A proline, flanked by two glutamines in a loop, sits at the heart of this site on the target, the bleomycin resistance protein of Acinetobacter. The binder was a nanobody.

Target sequence: MLINLIVLKVENIERSKNFYRQFGLEFQTEQHGNGPQHYSCMMNGLVFEIYPAATDLNNLTQNIRLGFHVENLVELLKNMIDIEKIILQPQLTSFGFRAVIMNHDRHIIELTERSK

Starting binder: DVQLVESGGGLVQAGGSLRVSCAASGRTSSILNMGWFRQAPGKEREFVAAIILEYDFTYYADSVKGRFTISRDSAKNTVYLQMNSLKPEDTAVYYCAAEVEINNLLYLDESAYDYWGQGTQVTVSS

Co-folded model of the target and the binder:
Amino acid sequence: MLINLIVLKVENIERSKNFYRQFGLEFQTEQHGNGPQHYSCMMNGLVFEIYPAATDLNNLTQNIRLGFHVENLVELLKNMIDIEKIILQPQLTSFGFRAVIMNHDRHIIELTERSK
Amino acid sequence: DVQLVESGGGLVQAGGSLRVSCAASGRTSSILNMGWFRQAPGKEREFVAAIILEYDFTYYADSVKGRFTISRDSAKNTVYLQMNSLKPEDTAVYYCAAEVEINNLLYLDESAYDYWGQGTQVTVSS
Repeated sequence: MLINLIVLKVENIERSKNFYRQFGLEFQTEQHGNGPQHYSCMMNGLVFEIYPAATDLNNLTQNIRLGFHVENLVELLKNMIDIEKIILQPQLTSFGFRAVIMNHDRHIIELTERSK
Repeated sequence: DVQLVESGGGLVQAGGSLRVSCAASGRTSSILNMGWFRQAPGKEREFVAAIILEYDFTYYADSVKGRFTISRDSAKNTVYLQMNSLKPEDTAVYYCAAEVEINNLLYLDESAYDYWGQGTQVTVSS
């Protein structure tokens, strides 16, 4: 069994798309029927989507933690925008070389450097 | 409410070694990371080394890699900078810094650090 869909509802889809593009994700603009315009990214059978919360802030995705494997973690963090906090500075742990950040949407993002 | 006191600075000949120390007091259990920065006359303060206290992971500026070692004694709340193979260009005031408040800045950015010591002078003669 595999997760096949994640939807994040955010206040500003352009800002959040640009945040996640920093990890190398490529988004396409989509709209289904009468639904809102949103961004979609296909990742190995997983659809990762960014939707507007419209005017109802109660629809914002909160209390989420997402993990990504990345290349060159320290270099990525040096150039990354829209970090609200670095919760864990990049360091070697039992789970690998990783950092934990909070972005502008208050999503917790765990970044683990891909080993070779 | 963290106080940092550096010690161990002095005059040393090129090629020599020196160890500077930083003793922390106050709310030391709140310290997340510690760093060493230095400022030469007429220059901007620059990153030297940092230790991420959760797993004692260490970082170094390229100019000091292989020559300097940051370490700590958690029982004494003290961080050390062992400086070997010293060069005249290492002459500076060395500052200890502590990060207590989580922020959005990487460990090499001096603005990431909330508390600073008074500095200790290191002079390397040619």

Numbering is sequential along each chain and follows no antibody scheme. At the start, the binder's CDR2 lay along the target loop around Pro90, while CDR3 reached from that proline to the adjoining strand and a helix. All structures and binding outcomes here were computed, not measured.

## Design 1

The binder edits were Leu105→Ser/Tyr107→Phe. Both old residues hydrogen-bonded through their backbones to target Gln89, and Tyr107 rested on target Pro90. Predicted binding verdict: greatly improved. This design became the reference, the running best on which further edits were made.

Both backbone bonds survived, and Phe107 now lay against Gln89 as well as Pro90. Binder Glu99 gained a hydrogen bond to Gln89 and binder Ile102 reached target Ile87, while binder Asn104 lost its bond to the target's Ile83 backbone. Smaller side chains may have let CDR3 settle better, though neither edit was isolated.

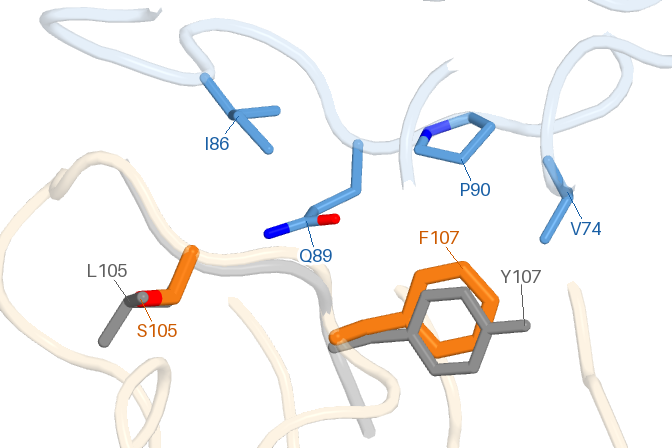
Leu105→Ser/Tyr107→Phe, with old side chains gray, new ones orange, and target Val74, Ile86, Gln89 and Pro90 blue. Only one of the repeated predictions is pictured each time, with dashes for its possible hydrogen bonds; a bond that most other predictions lack is treated as absent in the text.

## Design 2

Phe57→Tyr added a hydroxyl to a binder ring touching target Gln91, Leu92 and Phe97. Its modelled effect on the target: probable improvement. The edit was carried forward.

Tyr57 kept the same partners. Elsewhere, binder Phe107 reached target Val74, and binder Glu99 lost its bond to target Gln89. The hydroxyl made no evident hydrogen bond, so the contacts did not clearly explain the gain.

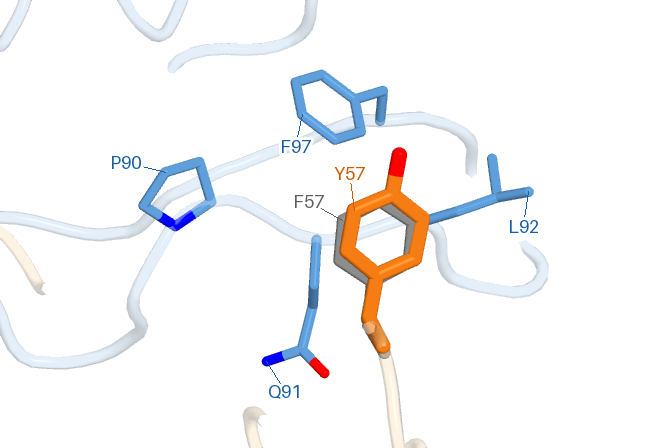
Phe57→Tyr beside target Pro90, Gln91, Leu92 and Phe97.

## Design 3

Tyr57→Leu/Glu99→Asn replaced that same ring and a CDR3 residue that only grazed target Gln89. With these edits, binding was predicted to be much poorer, and the reference stood.

The binder could not be placed reliably. Leucine may have been a poor substitute for a flat ring against target Leu92 and Phe97, but Asn99 could also have contributed.

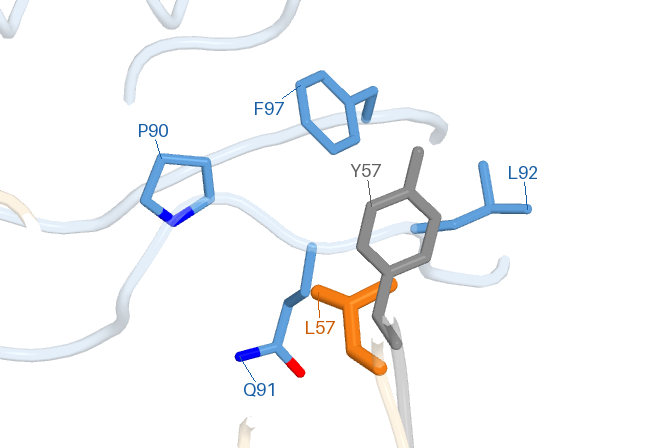
Tyr57→Leu with target Pro90, Gln91, Leu92 and Phe97.

## Design 4

Ile52→His/Tyr55→Glu altered CDR2. Ile52 had touched target Gln89 and Gln91, while Tyr55 lay on target Gln91 and Thr93 and bonded to Gln91 through its backbone. Computed binding strength seemed lower than for the reference.

His52 retained only Gln91, and Glu55 scarcely reached it. Thinner coverage of the target loop was the likely cost, with each edit's share unknown.

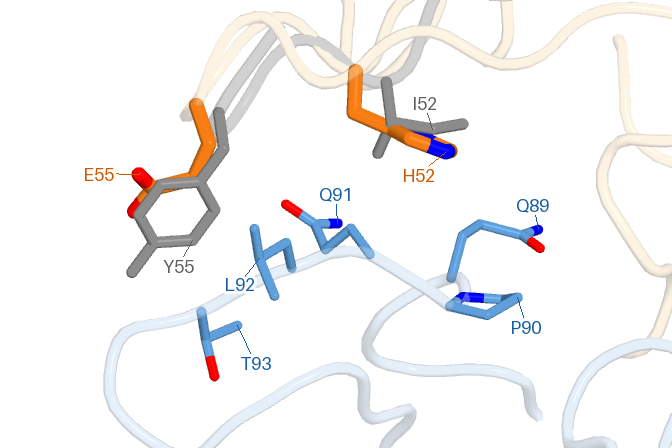
Ile52→His/Tyr55→Glu along target Gln89 to Thr93.

## Design 5

Tyr55→Gln/Leu106→Ser replaced the binder's ring over target Gln91 and Thr93, and its leucine among target Leu77, Lys78, Ile86 and Pro90. Predicted binding verdict: greatly worsened.

No dependable bound arrangement emerged. A small polar serine would probably leave that largely hydrophobic patch unfilled, although losing the tyrosine may have mattered too.

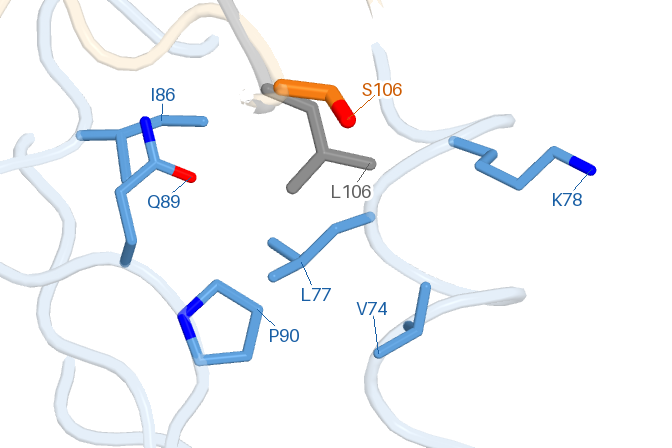
Leu106→Ser laid onto the earlier design's pose, near target Leu77, Lys78, Ile86 and Pro90.

## Design 6

Asn103→Arg changed a CDR3 residue paired backbone to backbone with target Ile86. Its modelled effect on the target: probable impairment.

The pairing persisted, and binder Glu99 regained its bond to target Gln89, so the contacts left the decline unexplained.

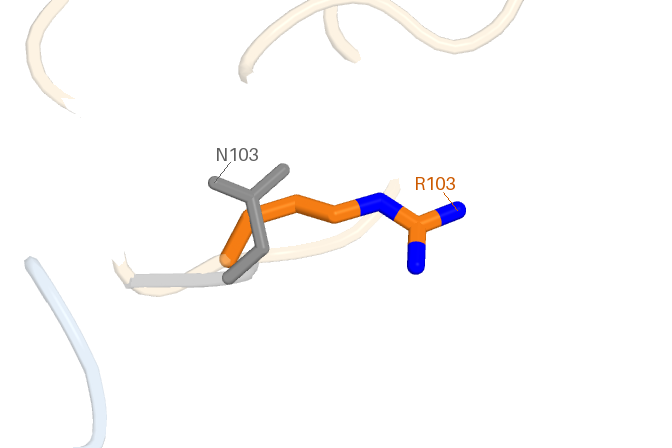
Asn103→Arg, with no target residue near enough to draw.

## Design 7

In Tyr55→Met/Asn104→Val, the binder's old tyrosine had covered target Gln91 and Thr93, and its asparagine target Ile83 and Glu84. With both replaced, binding was expected to be poorer.

Met55 kept its packing and backbone bond with Gln91 but missed Thr93, while Val104 kept both partners. Either the missing ring or valine's tighter backbone preferences could have been responsible.

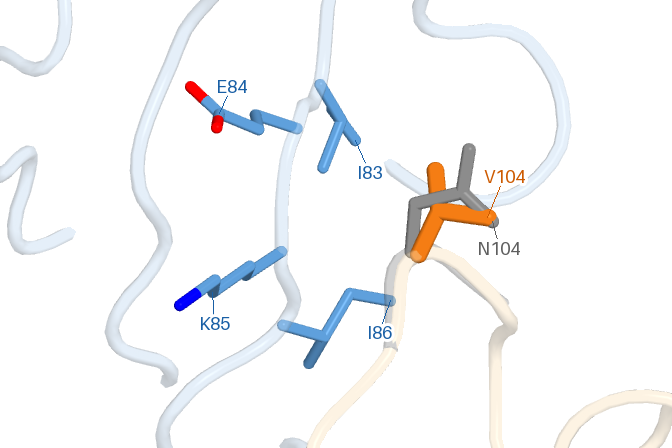
Asn104→Val beside target Ile83, Glu84, Lys85 and Ile86.

## Design 8

Tyr57→Trp/Glu99→Leu enlarged the binder ring on target Gln91, Leu92 and Phe97 and removed a binder charge at the fringe of target Gln89. Predicted binding strength seemed lower than for the reference.

Trp57 added target Pro90, but binder Tyr59 lost both its packing and its hydrogen bond there. Binder Tyr55 also lost its bond to Gln91, and Leu99 stayed peripheral. The bulky indole may have displaced its neighbour from the proline.

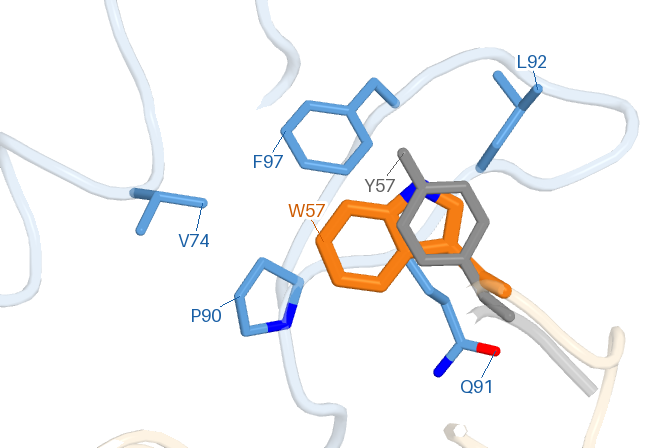
Tyr57→Trp with target Val74, Pro90, Gln91, Leu92 and Phe97.

## Design 9

Ile52→Leu moved the branch point of a binder side chain touching target Gln89 and Gln91. Predicted binding verdict: steady. The reference kept isoleucine.

Leu52 held both contacts, although binder Tyr55 lost its backbone bond to Gln91. Either aliphatic shape apparently fitted against the glutamines.

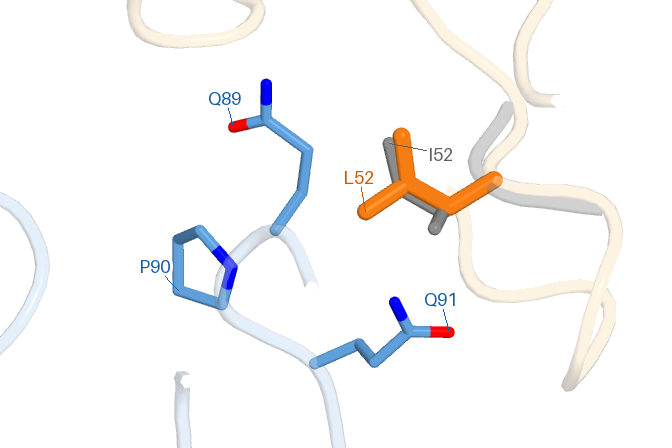
Ile52→Leu beside target Gln89, Pro90 and Gln91.

## Design 10

Tyr59→Gln replaced a CDR2 residue that leaned on target Val74 and Pro90 and hydrogen-bonded to the proline's backbone. Its modelled effect on the target: probable impairment, and a large one.

Gln59 preserved the hydrogen bond but lost the packing, and binder Tyr55 lost its bond to target Gln91. This suggested that the ring supplied much of the tyrosine's value, since aromatic faces pack well against proline.

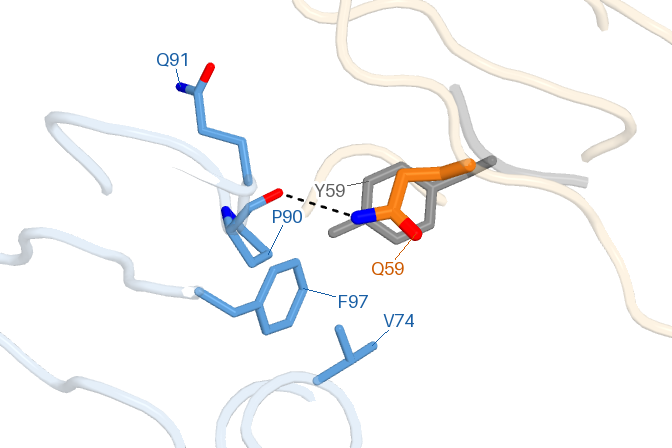
Tyr59→Gln with target Val74, Pro90, Gln91 and Phe97.

## Design 11

Asn33→Met/Glu99→Gln changed residues in CDR1 and CDR3 that each only brushed target Gln89. With these edits, binding was predicted to be better, and both entered the reference.

Met33 settled against Gln89, while Gln99 remained marginal. Binder Phe107 gave up its packing on Gln89, and binder Tyr55 its bond to target Gln91. Methionine's longer reach may have helped, as might removing a charge near the interface, but the two effects were not separated.

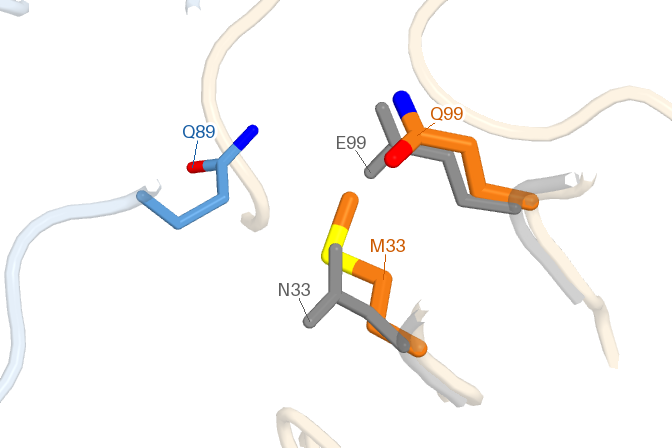
Asn33→Met/Glu99→Gln around target Gln89.

## Design 12

Tyr59→His/Leu106→Arg changed the binder's tyrosine on target Val74 and Pro90 and its leucine among target Leu77, Lys78, Ile86 and Pro90. Computed binding strength seemed far lower than for the reference.

His59 kept its bond and packing with Pro90 but lost Val74. Arg106 bonded to the backbones of target Leu77 and Met80 and still touched Leu77 and Ile86, but left Lys78 and Pro90. New hydrogen bonds apparently could not make up for lost nonpolar packing.

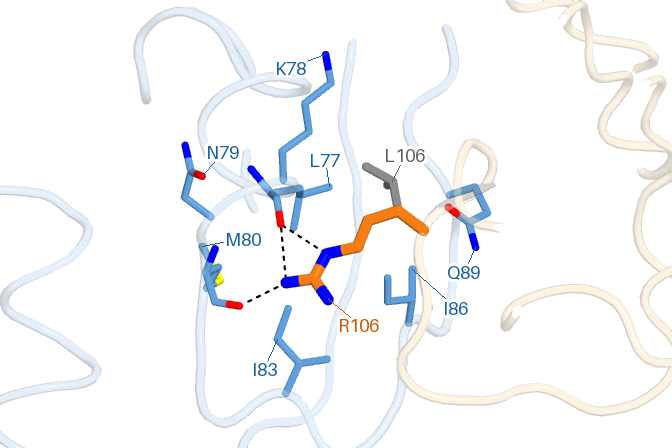
Leu106→Arg near target Leu77, Lys78, Met80 and Ile86.

## Design 13

Tyr57→Asp put a short acid in place of the binder ring on target Gln91, Leu92 and Phe97. Predicted binding verdict: worsened.

Asp57 touched Gln91 and bonded to the Leu92 backbone, but no longer packed against Leu92 or Phe97. Binder Tyr59 picked up Phe97, yet binder Ile52 and Tyr55 slipped off Gln91, and Tyr55 off target Thr93. The ring had probably helped seat CDR2 as a whole.

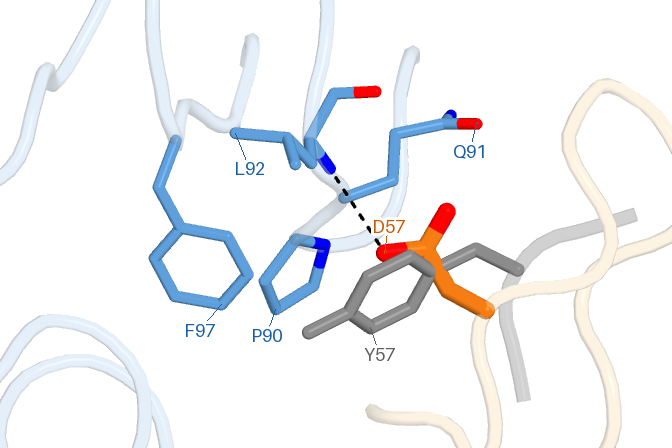
Tyr57→Asp beside target Pro90, Gln91, Leu92 and Phe97.

## Design 14

Asn104→Trp enlarged the CDR3 residue lying against target Ile83 and Glu84. Its modelled effect on the target: probable severe impairment.

The binder's position became too uncertain to assign contacts. The indole may have been too large for this part of the loop.

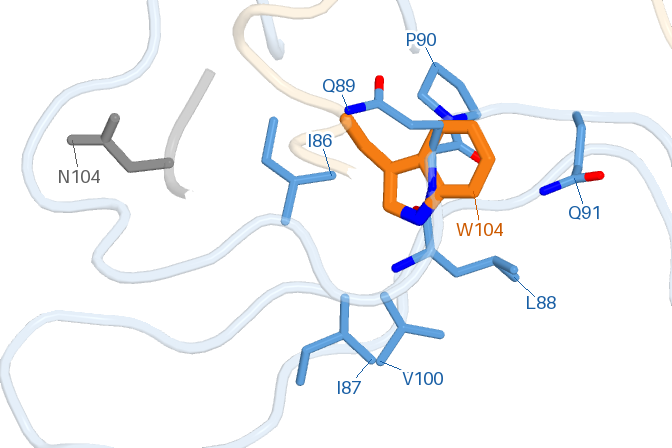
Asn104→Trp laid onto the earlier design's pose, with target Ile86 to Gln91 and Val100.

## Design 15

Asn104→Thr placed a small, branched polar residue at the same binder position, beside target Ile83 and Glu84. With this edit, binding was expected to be poorer.

Thr104 kept Glu84 but lost Ile83. Asparagine may support a loop shape that suits neither bulky tryptophan nor beta-branched threonine and valine.

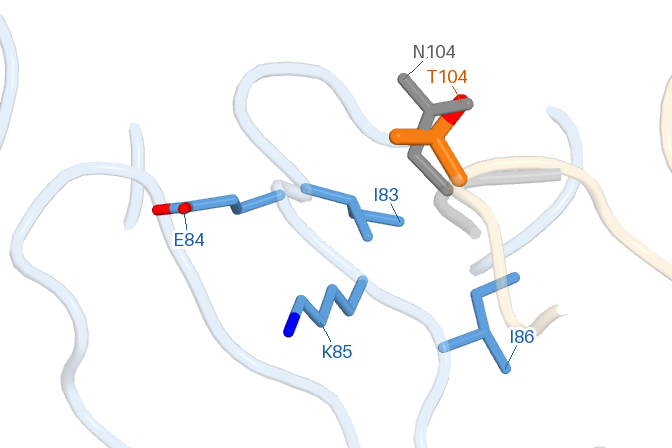
Asn104→Thr beside target Ile83, Glu84, Lys85 and Ile86.

## The final reference

Design 11 was the overall best, with a confidently modelled interface and far better predicted binding than the start. It carried Asn33→Met/Phe57→Tyr/Glu99→Gln/Leu105→Ser/Tyr107→Phe.

Final binder: DVQLVESGGGLVQAGGSLRVSCAASGRTSSILMMGWFRQAPGKEREFVAAIILEYDYTYYADSVKGRFTISRDSAKNTVYLQMNSLKPEDTAVYYCAAQVEINNSLFLDESAYDYWGQGTQVTVSS

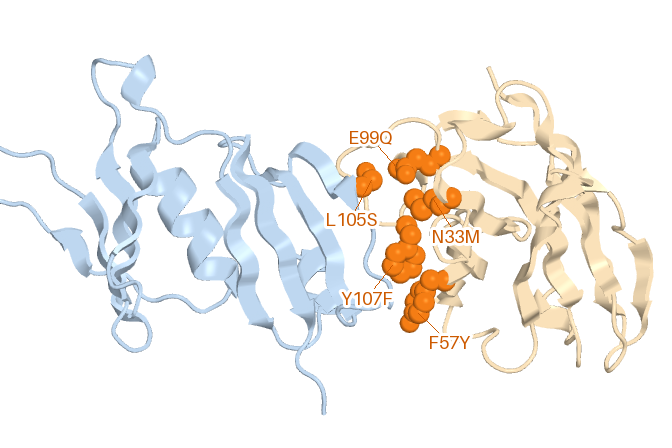
The final complex, with the target pale blue, the binder pale orange, and side chains that differ from the start as orange spheres.

The predictions favored a binder that surrounded target Pro90 with Tyr59, Leu106 and Phe107, the evidence being clearest for the ring at 59. Along the rest of that target loop, they favored tyrosine at binder position 57, isoleucine or leucine at 52, and probably tyrosine at 55. In CDR3, asparagine was preferred at 103 and 104, with backbone bonds from 103 to target Ile86 and from 105 and 107 to target Gln89. Binder Ser105 with Phe107, and Met33 with Gln99, were supported only as pairs.

The models argued against trading the CDR2 rings for non-aromatic side chains, placing tryptophan at 57 or 104, and, on paired edits alone, making 106 polar. Where nonpolar packing was lost, keeping or adding a hydrogen bond did not rescue predicted binding.